# Substitutions in an antibody Fv against an IrrE N-terminal-like domain

The target is an IrrE N-terminal-like domain-containing protein from Lachnospiraceae.

Target sequence: MADSGKVFERLVHLATSKGIIVRFAPLQAYDARLKGNRIAIRQGLPTIEDINYNLAHELAHLYLHYDKGDTVNSKFNEQYEEQADRAAKMLLEVIA

Starting Fv, with VH and VL each numbered sequentially: VH: EVQLQQSGAELVRPGALVKLSCKASGFTFTNYDIHWVKQRPEQGLELIGWIDPYDGDTIYDPKFQDKASITADTSSNTAYLQLSSLTSEDTAVYYCARSGVTPLGYWGQGTTLTVSS VL: DIKMTQSPSSMSASLGESVTITCKASRDIGLGLSWYQQKPWKSPKTLIYYASFLADGVPSRFSGSGSGQDYSLTISSLESDDTATYYCLQLGDSTMTFGSGTKLELK

Backbone model:
Amino acid sequence: MADSGKVFERLVHLATSKGIIVRFAPLQAYDARLKGNRIAIRQGLPTIEDINYNLAHELAHLYLHYDKGDTVNSKFNEQYEEQADRAAKMLLEVIA
Amino acid sequence: EVQLQQSGAELVRPGALVKLSCKASGFTFTNYDIHWVKQRPEQGLELIGWIDPYDGDTIYDPKFQDKASITADTSSNTAYLQLSSLTSEDTAVYYCARSGVTPLGYWGQGTTLTVSS
Amino acid sequence: DIKMTQSPSSMSASLGESVTITCKASRDIGLGLSWYQQKPWKSPKTLIYYASFLADGVPSRFSGSGSGQDYSLTISSLESDDTATYYCLQLGDSTMTFGSGTKLELK
Repeated sequence: MADSGKVFERLVHLATSKGIIVRFAPLQAYDARLKGNRIAIRQGLPTIEDINYNLAHELAHLYLHYDKGDTVNSKFNEQYEEQADRAAKMLLEVIA
Repeated sequence: EVQLQQSGAELVRPGALVKLSCKASGFTFTNYDIHWVKQRPEQGLELIGWIDPYDGDTIYDPKFQDKASITADTSSNTAYLQLSSLTSEDTAVYYCARSGVTPLGYWGQGTTLTVSS
Repeated sequence: DIKMTQSPSSMSASLGESVTITCKASRDIGLGLSWYQQKPWKSPKTLIYYASFLADGVPSRFSGSGSGQDYSLTISSLESDDTATYYCLQLGDSTMTFGSGTKLELK
């Protein structure tokens, strides 16, 4: 049975094992964002589940889209986001 | 071992300018935020601001917007806090702290600044 | 600006007791709250981050809870080494505001 706190710890551990740094930042436009190998999660998210989803989503981008350049400004942005969303949901089910 | 080594105590006159340093070791400097915190004698902690050494972005608490300037030198793994137009209100211990998944997770030893005529 | 109301400002307690320190934010900050311990003449040390996560090396007798606007730090089985000032820090916006601190003394 999954505990959202344990899921968070496992996601951070996964990130660290890949040399990915997780941080909290005062983001305004996004709940999470990539900057190089660093994932920023918006400060003050309301639930651990929101943190976990956003962290998993950014990890999915790093896994799936590392060779796509600037995915935020790509004409394929919606496609990349849907792919990351589906991968994040699978990651959360597996890691839980 | 993560370390933040801060510069030594400073005794300065009112109206002067001072630059405090925070040298990082034991981690990749550009991967973490550096926060600066002020503590006046027998008072609590105040956040001054922070810098992301990756790109030099800074955020300041409004109370320090015109007082403080935070910079980072990635070639020396050192963050700096510059304080201008010093008054007795600036007499305090100043800390730097590294933030990652744990906000302000590792702290320097502090630098005592005394502003005295 | 988000104001943090931390209470009590000071307290005394006996070894082996449990104490609770609270912080209230002026608006919803979600899970964006951390707790720090500062012993006299030393740098602060992180205890709890993101409301309830225990920082590395911190004993499990420290625990954090709360969300929204109301947060608590509980220290169980008090030891003499727990004499310190405790601060909360809000992470709900870019200004990141500390609470005013709680001095804890062991009798």

All structures and binding effects here are predicted, not measured.

## 1. VH N31Y

Problem: In the starting template, VH Asn31 of CDR-H1 rests against target Ile21. What does an aromatic ring do here?

Solution: The mutant ranks about the same, so the template stays. Tyrosine keeps Ile21 and reaches target Asn37, with no evident benefit.

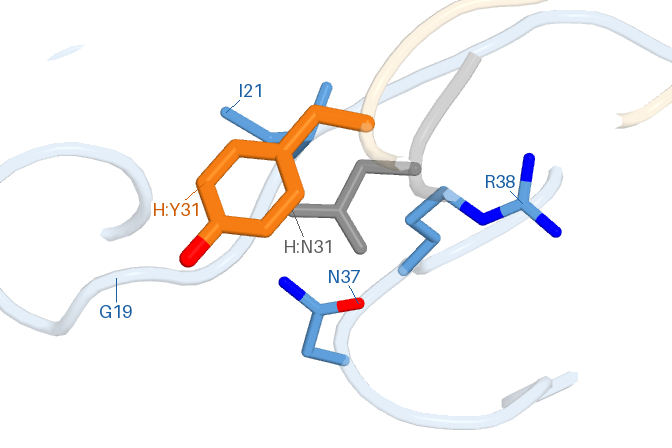
VH N31Y near target Ile21, Asn37 and Arg38, with the old side chain gray, the new one orange and target residues blue. Throughout, dashed lines are the polar contacts of just the one model drawn; the description keeps to bonds found in a majority of the models.

## 2. VH Y32W + VL Y49R

Problem: VH Tyr32 packs against target Ile21, while framework VL Tyr49 grazes target Phe8. How does replacing both tyrosines fare?

Solution: It ranks lower and is dropped. No reliable binding geometry emerges. Tryptophan's bulk or arginine's charge beside a hydrophobic residue could be responsible.

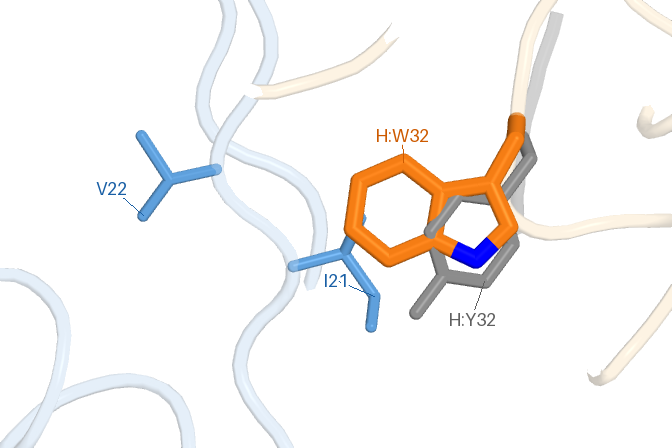
VH Y32W with target Ile21 and Val22.

## 3. VL G30T + L91T

Problem: VL Gly30 skims target Gly44 through Pro46. VL Leu91 packs against target Gln43 and hydrogen-bonds to it through its own backbone. What do two threonines change?

Solution: The ranking holds level, and neither is kept. Thr30 bonds to the target Leu45 backbone and meets Pro46, but VL Leu31 loses its Leu45 bond and Thr91 only brushes the target. Gains and losses may cancel.

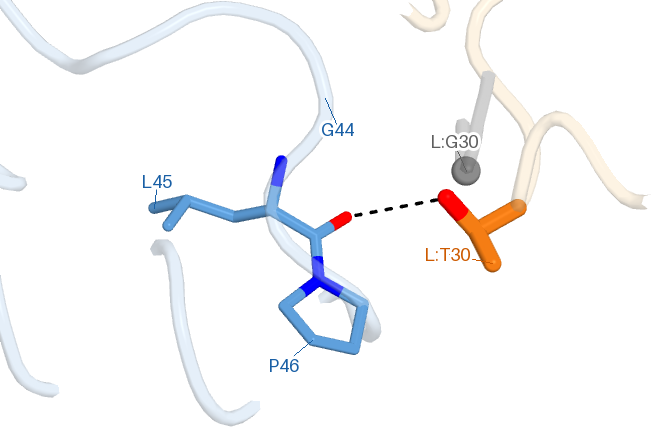
VL G30T beside target Gly44, Leu45 and Pro46.

## 4. VL G92H

Problem: VL Gly92 in CDR-L3 lightly touches target Gln43. What happens when it acquires a side chain?

Solution: The mutant ranks alongside the template, which stays. Histidine leans on target Gly44 while VL Leu91 stops packing against Gln43, apparently an even trade.

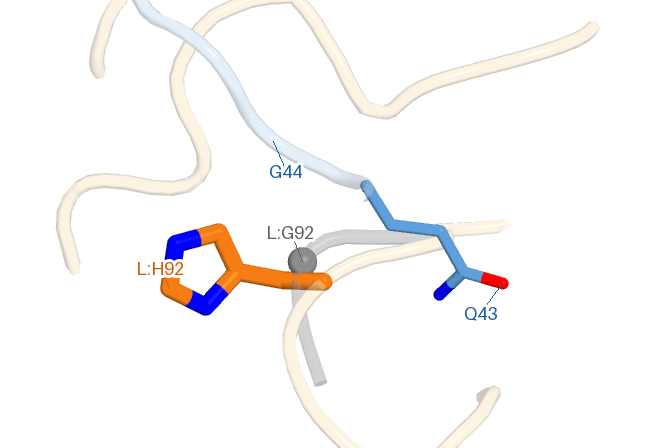
VL G92H with target Gln43 and Gly44.

## 5. VH N31T

Problem: How does threonine compare with VH Asn31, which lies against target Ile21?

Solution: It ranks about equally and is not kept. Threonine only grazes target Ile21, Asn37 and Arg38. Together with the tyrosine result, this suggests a tolerant position.

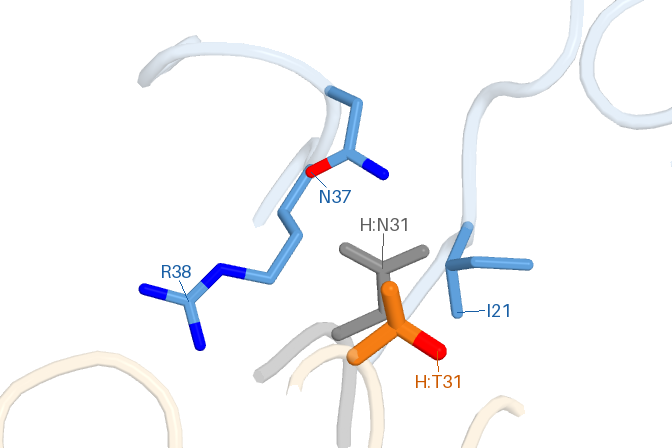
VH N31T near target Ile21, Asn37 and Arg38.

## 6. VL L31T + D93N

Problem: VL Leu31 in CDR-L1 shares a backbone hydrogen bond with target Leu45 and packs against Pro46, Thr47 and Ile48. The backbone of VL Asp93 bonds to target Gln43. Where does this pair rank?

Solution: It ranks higher and becomes the template. Thr31 adds a side-chain bond to the Leu45 backbone and exchanges Pro46 for target Ile51. Asn93 retains the Gln43 bond, and VL Leu91 gains a backbone bond with target Gly44. A small hydroxyl-bearing residue plausibly suits this loop's exposed backbone, but either substitution could account for the gain.

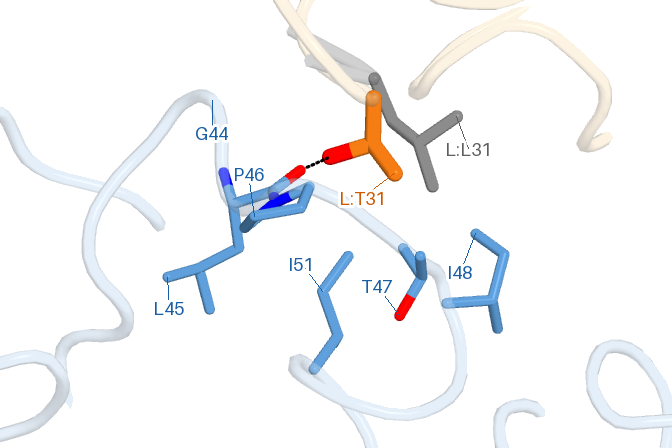
VL L31T along target Gly44 through Ile48, with Ile51.

## 7. VH N31D + VL T31L

Problem: VH Asn31 touches target Ile21, and VL Thr31 bonds to target Leu45 while contacting Thr47, Ile48 and Ile51. What follows from making the first acidic and returning the second to leucine?

Solution: The mutant ranks lower, leaving the template in place. Asp31 still touches Ile21, while Leu31 gives up the hydroxyl bond and Ile51. The reversal may be the cause, though the new charge cannot be excluded.

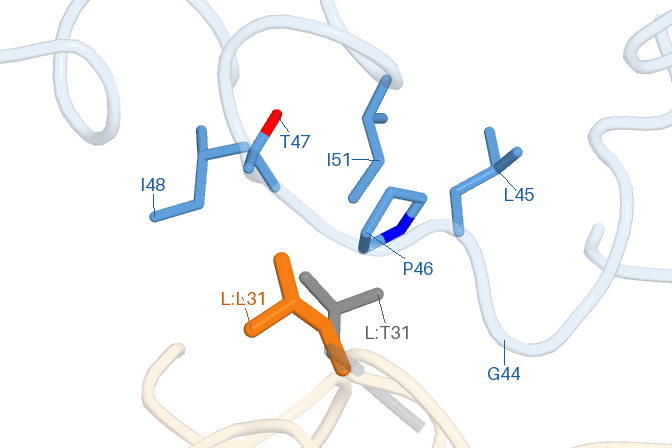
VL T31L along target Gly44 through Ile48, with Ile51.

## 8. VH G100S + VL F53Y

Problem: VH Gly100 in CDR-H3 skims the target strand from Val22 to Phe24. VL Phe53 in CDR-L2 covers the target's helical Gly5, Phe8 and Ile48. What does a hydroxyl at each site do?

Solution: This pair ranks lower and is discarded. Serine's contacts remain faint. Tyr53 hydrogen-bonds to target Glu9 but leaves Phe8 and Ile48. Lost hydrophobic packing may outweigh that bond, although serine could also contribute.

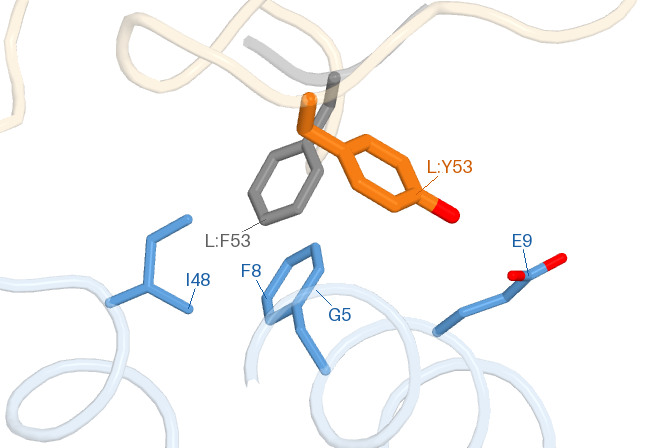
VL F53Y with target Gly5, Phe8, Glu9 and Ile48.

## 9. VL I29R

Problem: VL Ile29 in CDR-L1 makes only glancing contact with target Gly44. How does arginine compare?

Solution: Arginine ranks higher and joins the template. It too just grazes Gly44, so its own contacts offer no explanation. Elsewhere, VH Gly100 gains a backbone bond with target Phe24 and VH Ile59 reaches target Gln28, while VL Thr31 loses its Leu45 bonds. The effect may be an indirect reseating of the Fv.

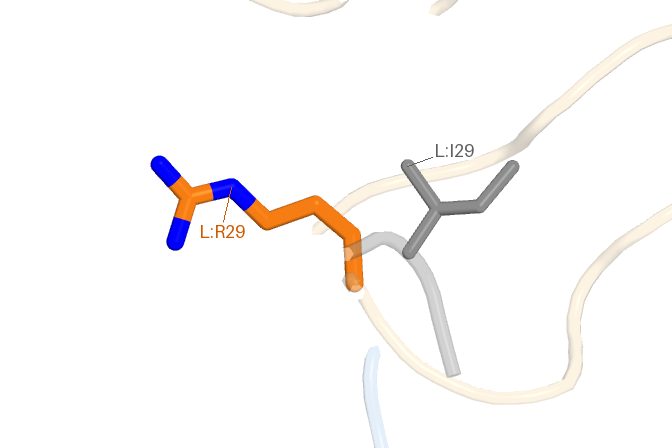
VL I29R, with no target residue near enough to draw.

## 10. VH Y54R

Problem: VH Tyr54 in CDR-H2 lies against target Lys35 and Arg38. What does a positive charge do beside them?

Solution: The mutant ranks higher and is carried forward. Arg54 packs against Arg38 despite their like charges, and both it and VH Asn31 hydrogen-bond to target Asn37. These bonds may outweigh the repulsion and the loss of VH Asp52's salt bridge with Lys35.

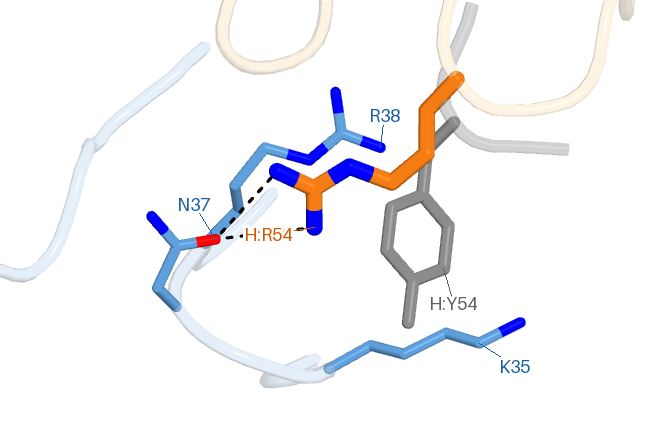
VH Y54R with target Lys35, Asn37 and Arg38.

## 11. VH V101A

Problem: VH Val101 packs against target Phe8 and Val22, pairing its backbone with Val22. What is the effect of trimming it?

Solution: Alanine ranks lower, so valine stays. The Val22 bond survives and target Val12 makes contact, but Phe8 packing and VH Gly100's bond to Phe24 disappear. A single methyl probably underfills this hydrophobic patch.

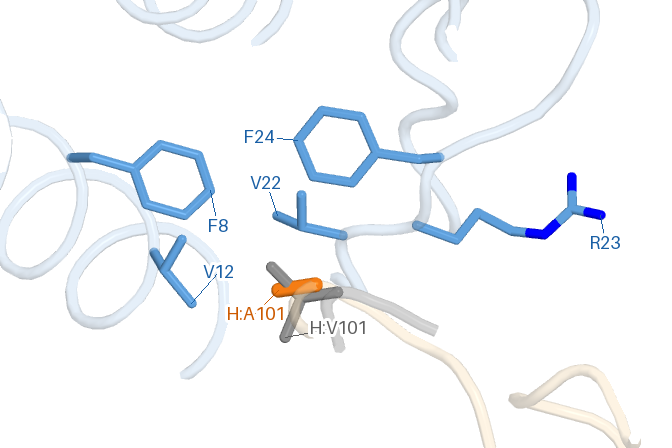
VH V101A among target Phe8, Val12 and Val22 through Phe24.

## 12. VL Y50V

Problem: VL Tyr50 in CDR-L2 sits against target Phe24 and Ile51. How does a smaller hydrophobic residue fare?

Solution: It ranks higher, giving a new template. Valine keeps only Phe24, but VL Thr31 takes up Ile51 and regains its backbone bond with target Leu45, while VL Asn93 bonds to the target Leu27 backbone. Removing the ring may let neighboring loops settle closer.

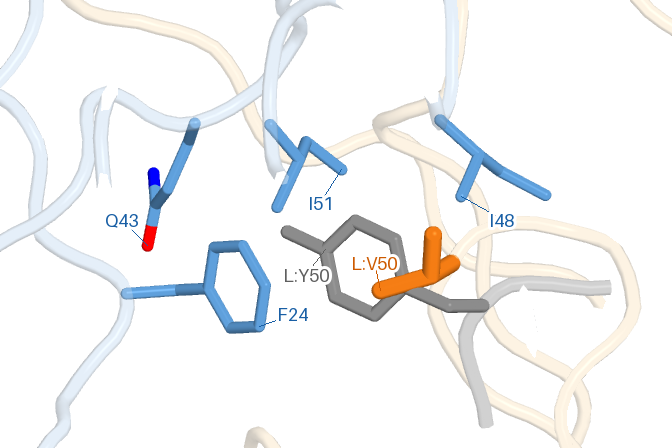
VL Y50V with target Phe24, Gln43, Ile48 and Ile51.

## 13. VH G100P

Problem: VH Gly100 shares a backbone hydrogen bond with target Phe24. What does proline do here?

Solution: The mutant ranks far lower and is dropped. Proline makes no stable contact, and the Fv shifts, moving CDR-H1 toward target Thr16 and Gly19 at the expense of contacts with Ile21, Asn37 and Arg38. Proline lacks an amide hydrogen and restricts the backbone, which likely disrupts pairing with the strand.

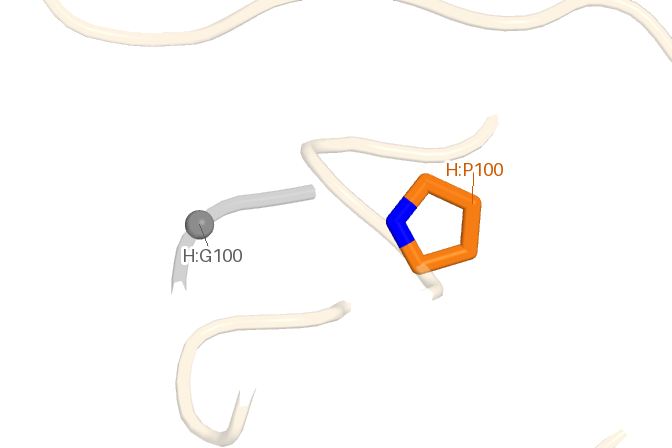
VH G100P, with no target residue near enough to draw.

## 14. VL N93F

Problem: VL Asn93 bonds to the target Leu27 backbone, uses its own backbone to bond to Gln28, and packs against Arg42. How does phenylalanine compare?

Solution: It ranks lower, and asparagine remains. The ring lies across target Arg42, Gln43 and Gly44 without either hydrogen bond. The VH Asp52 salt bridge to target Arg23 and the VH Gly100 bond also vanish. Packing seems a poor replacement for polar contacts here.

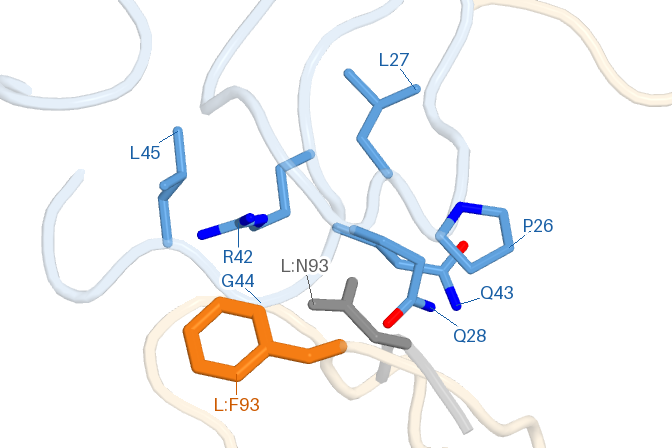
VL N93F between target Pro26 through Gln28 and Arg42 through Leu45.

## 15. VL S52Q

Problem: VL Ser52 in CDR-L2 brushes target Ile48. What does a longer polar side chain change?

Solution: The rank is essentially unchanged, as is the template. Glutamine packs against Ile48, but this extra contact appears to matter little.

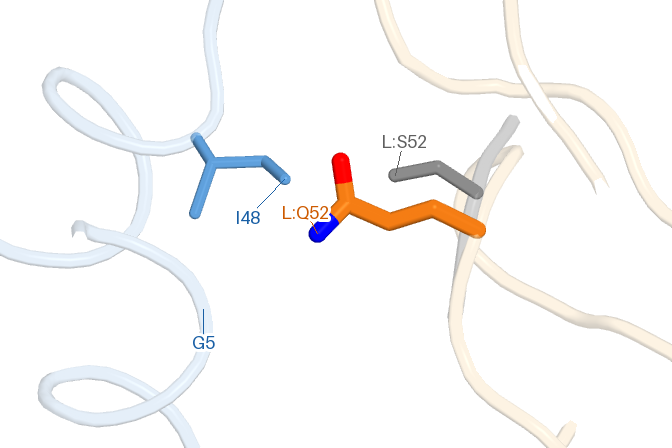
VL S52Q near target Gly5 and Ile48.

## 16. VL T31G

Problem: VL Thr31 bonds to target Leu45 through both backbone and side chain, and packs against Thr47, Ile48 and Ile51. What happens without that side chain?

Solution: Glycine ranks about the same and is not adopted. It only grazes target Phe24 and Ile51, while VL Val50 reaches target Phe8 and VL Leu91 reaches Phe24. Such repacking may compensate, so threonine's bonds look dispensable in this template.

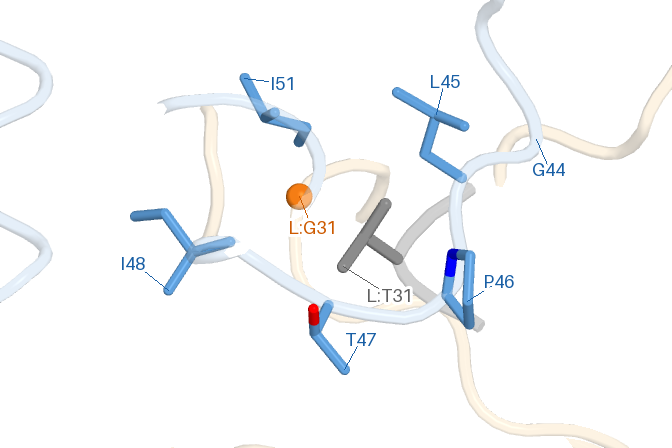
VL T31G with target Gly44 through Ile48 and Ile51.

## What the predictions favor

The best design is mutant 12, carrying VH Y54R and VL I29R + L31T + Y50V + D93N. It ranks far higher than the start, with a confidently predicted interface.

Final sequence: VH: EVQLQQSGAELVRPGALVKLSCKASGFTFTNYDIHWVKQRPEQGLELIGWIDPRDGDTIYDPKFQDKASITADTSSNTAYLQLSSLTSEDTAVYYCARSGVTPLGYWGQGTTLTVSS VL: DIKMTQSPSSMSASLGESVTITCKASRDRGTGLSWYQQKPWKSPKTLIYVASFLADGVPSRFSGSGSGQDYSLTISSLESDDTATYYCLQLGNSTMTFGSGTKLELK

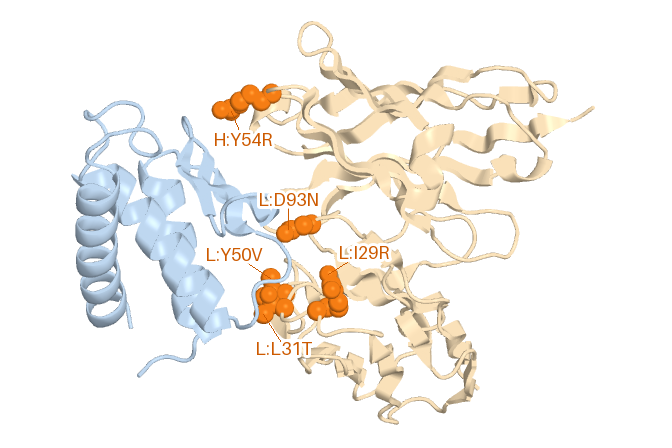
The final complex, with the target pale blue, the binder pale orange and side chains that differ from the start as orange spheres.

The predictions favor backbone pairing with target Val22 and Phe24, supplied by glycine at VH 100 and valine at VH 101. Hydrophobic side chains cover the adjoining patch of target Phe8, Phe24 and Ile48: VH Val101, a compact VL Val50 and VL Phe53.

Polar contacts surround this core. VH Asp33 and Asp52 pair with target Arg23, and Asp52 also with Arg38, though neither was varied. Arginine at VH 54 reaches target Asn37, and asparagine at VL 93 bonds to the target's Leu27–Gln28 loop. Small residues suit VL 31, and arginine is favored at VL 29 without a clear direct contact.

Avoid proline at VH 100 above all, along with alanine at VH 101 and phenylalanine at VL 93. VH Y32W + VL Y49R, VH N31D + VL T31L and VH G100S + VL F53Y are disfavored as pairs. Extra packing at VH 31, VL 52 or VL 92 brings no predicted gain.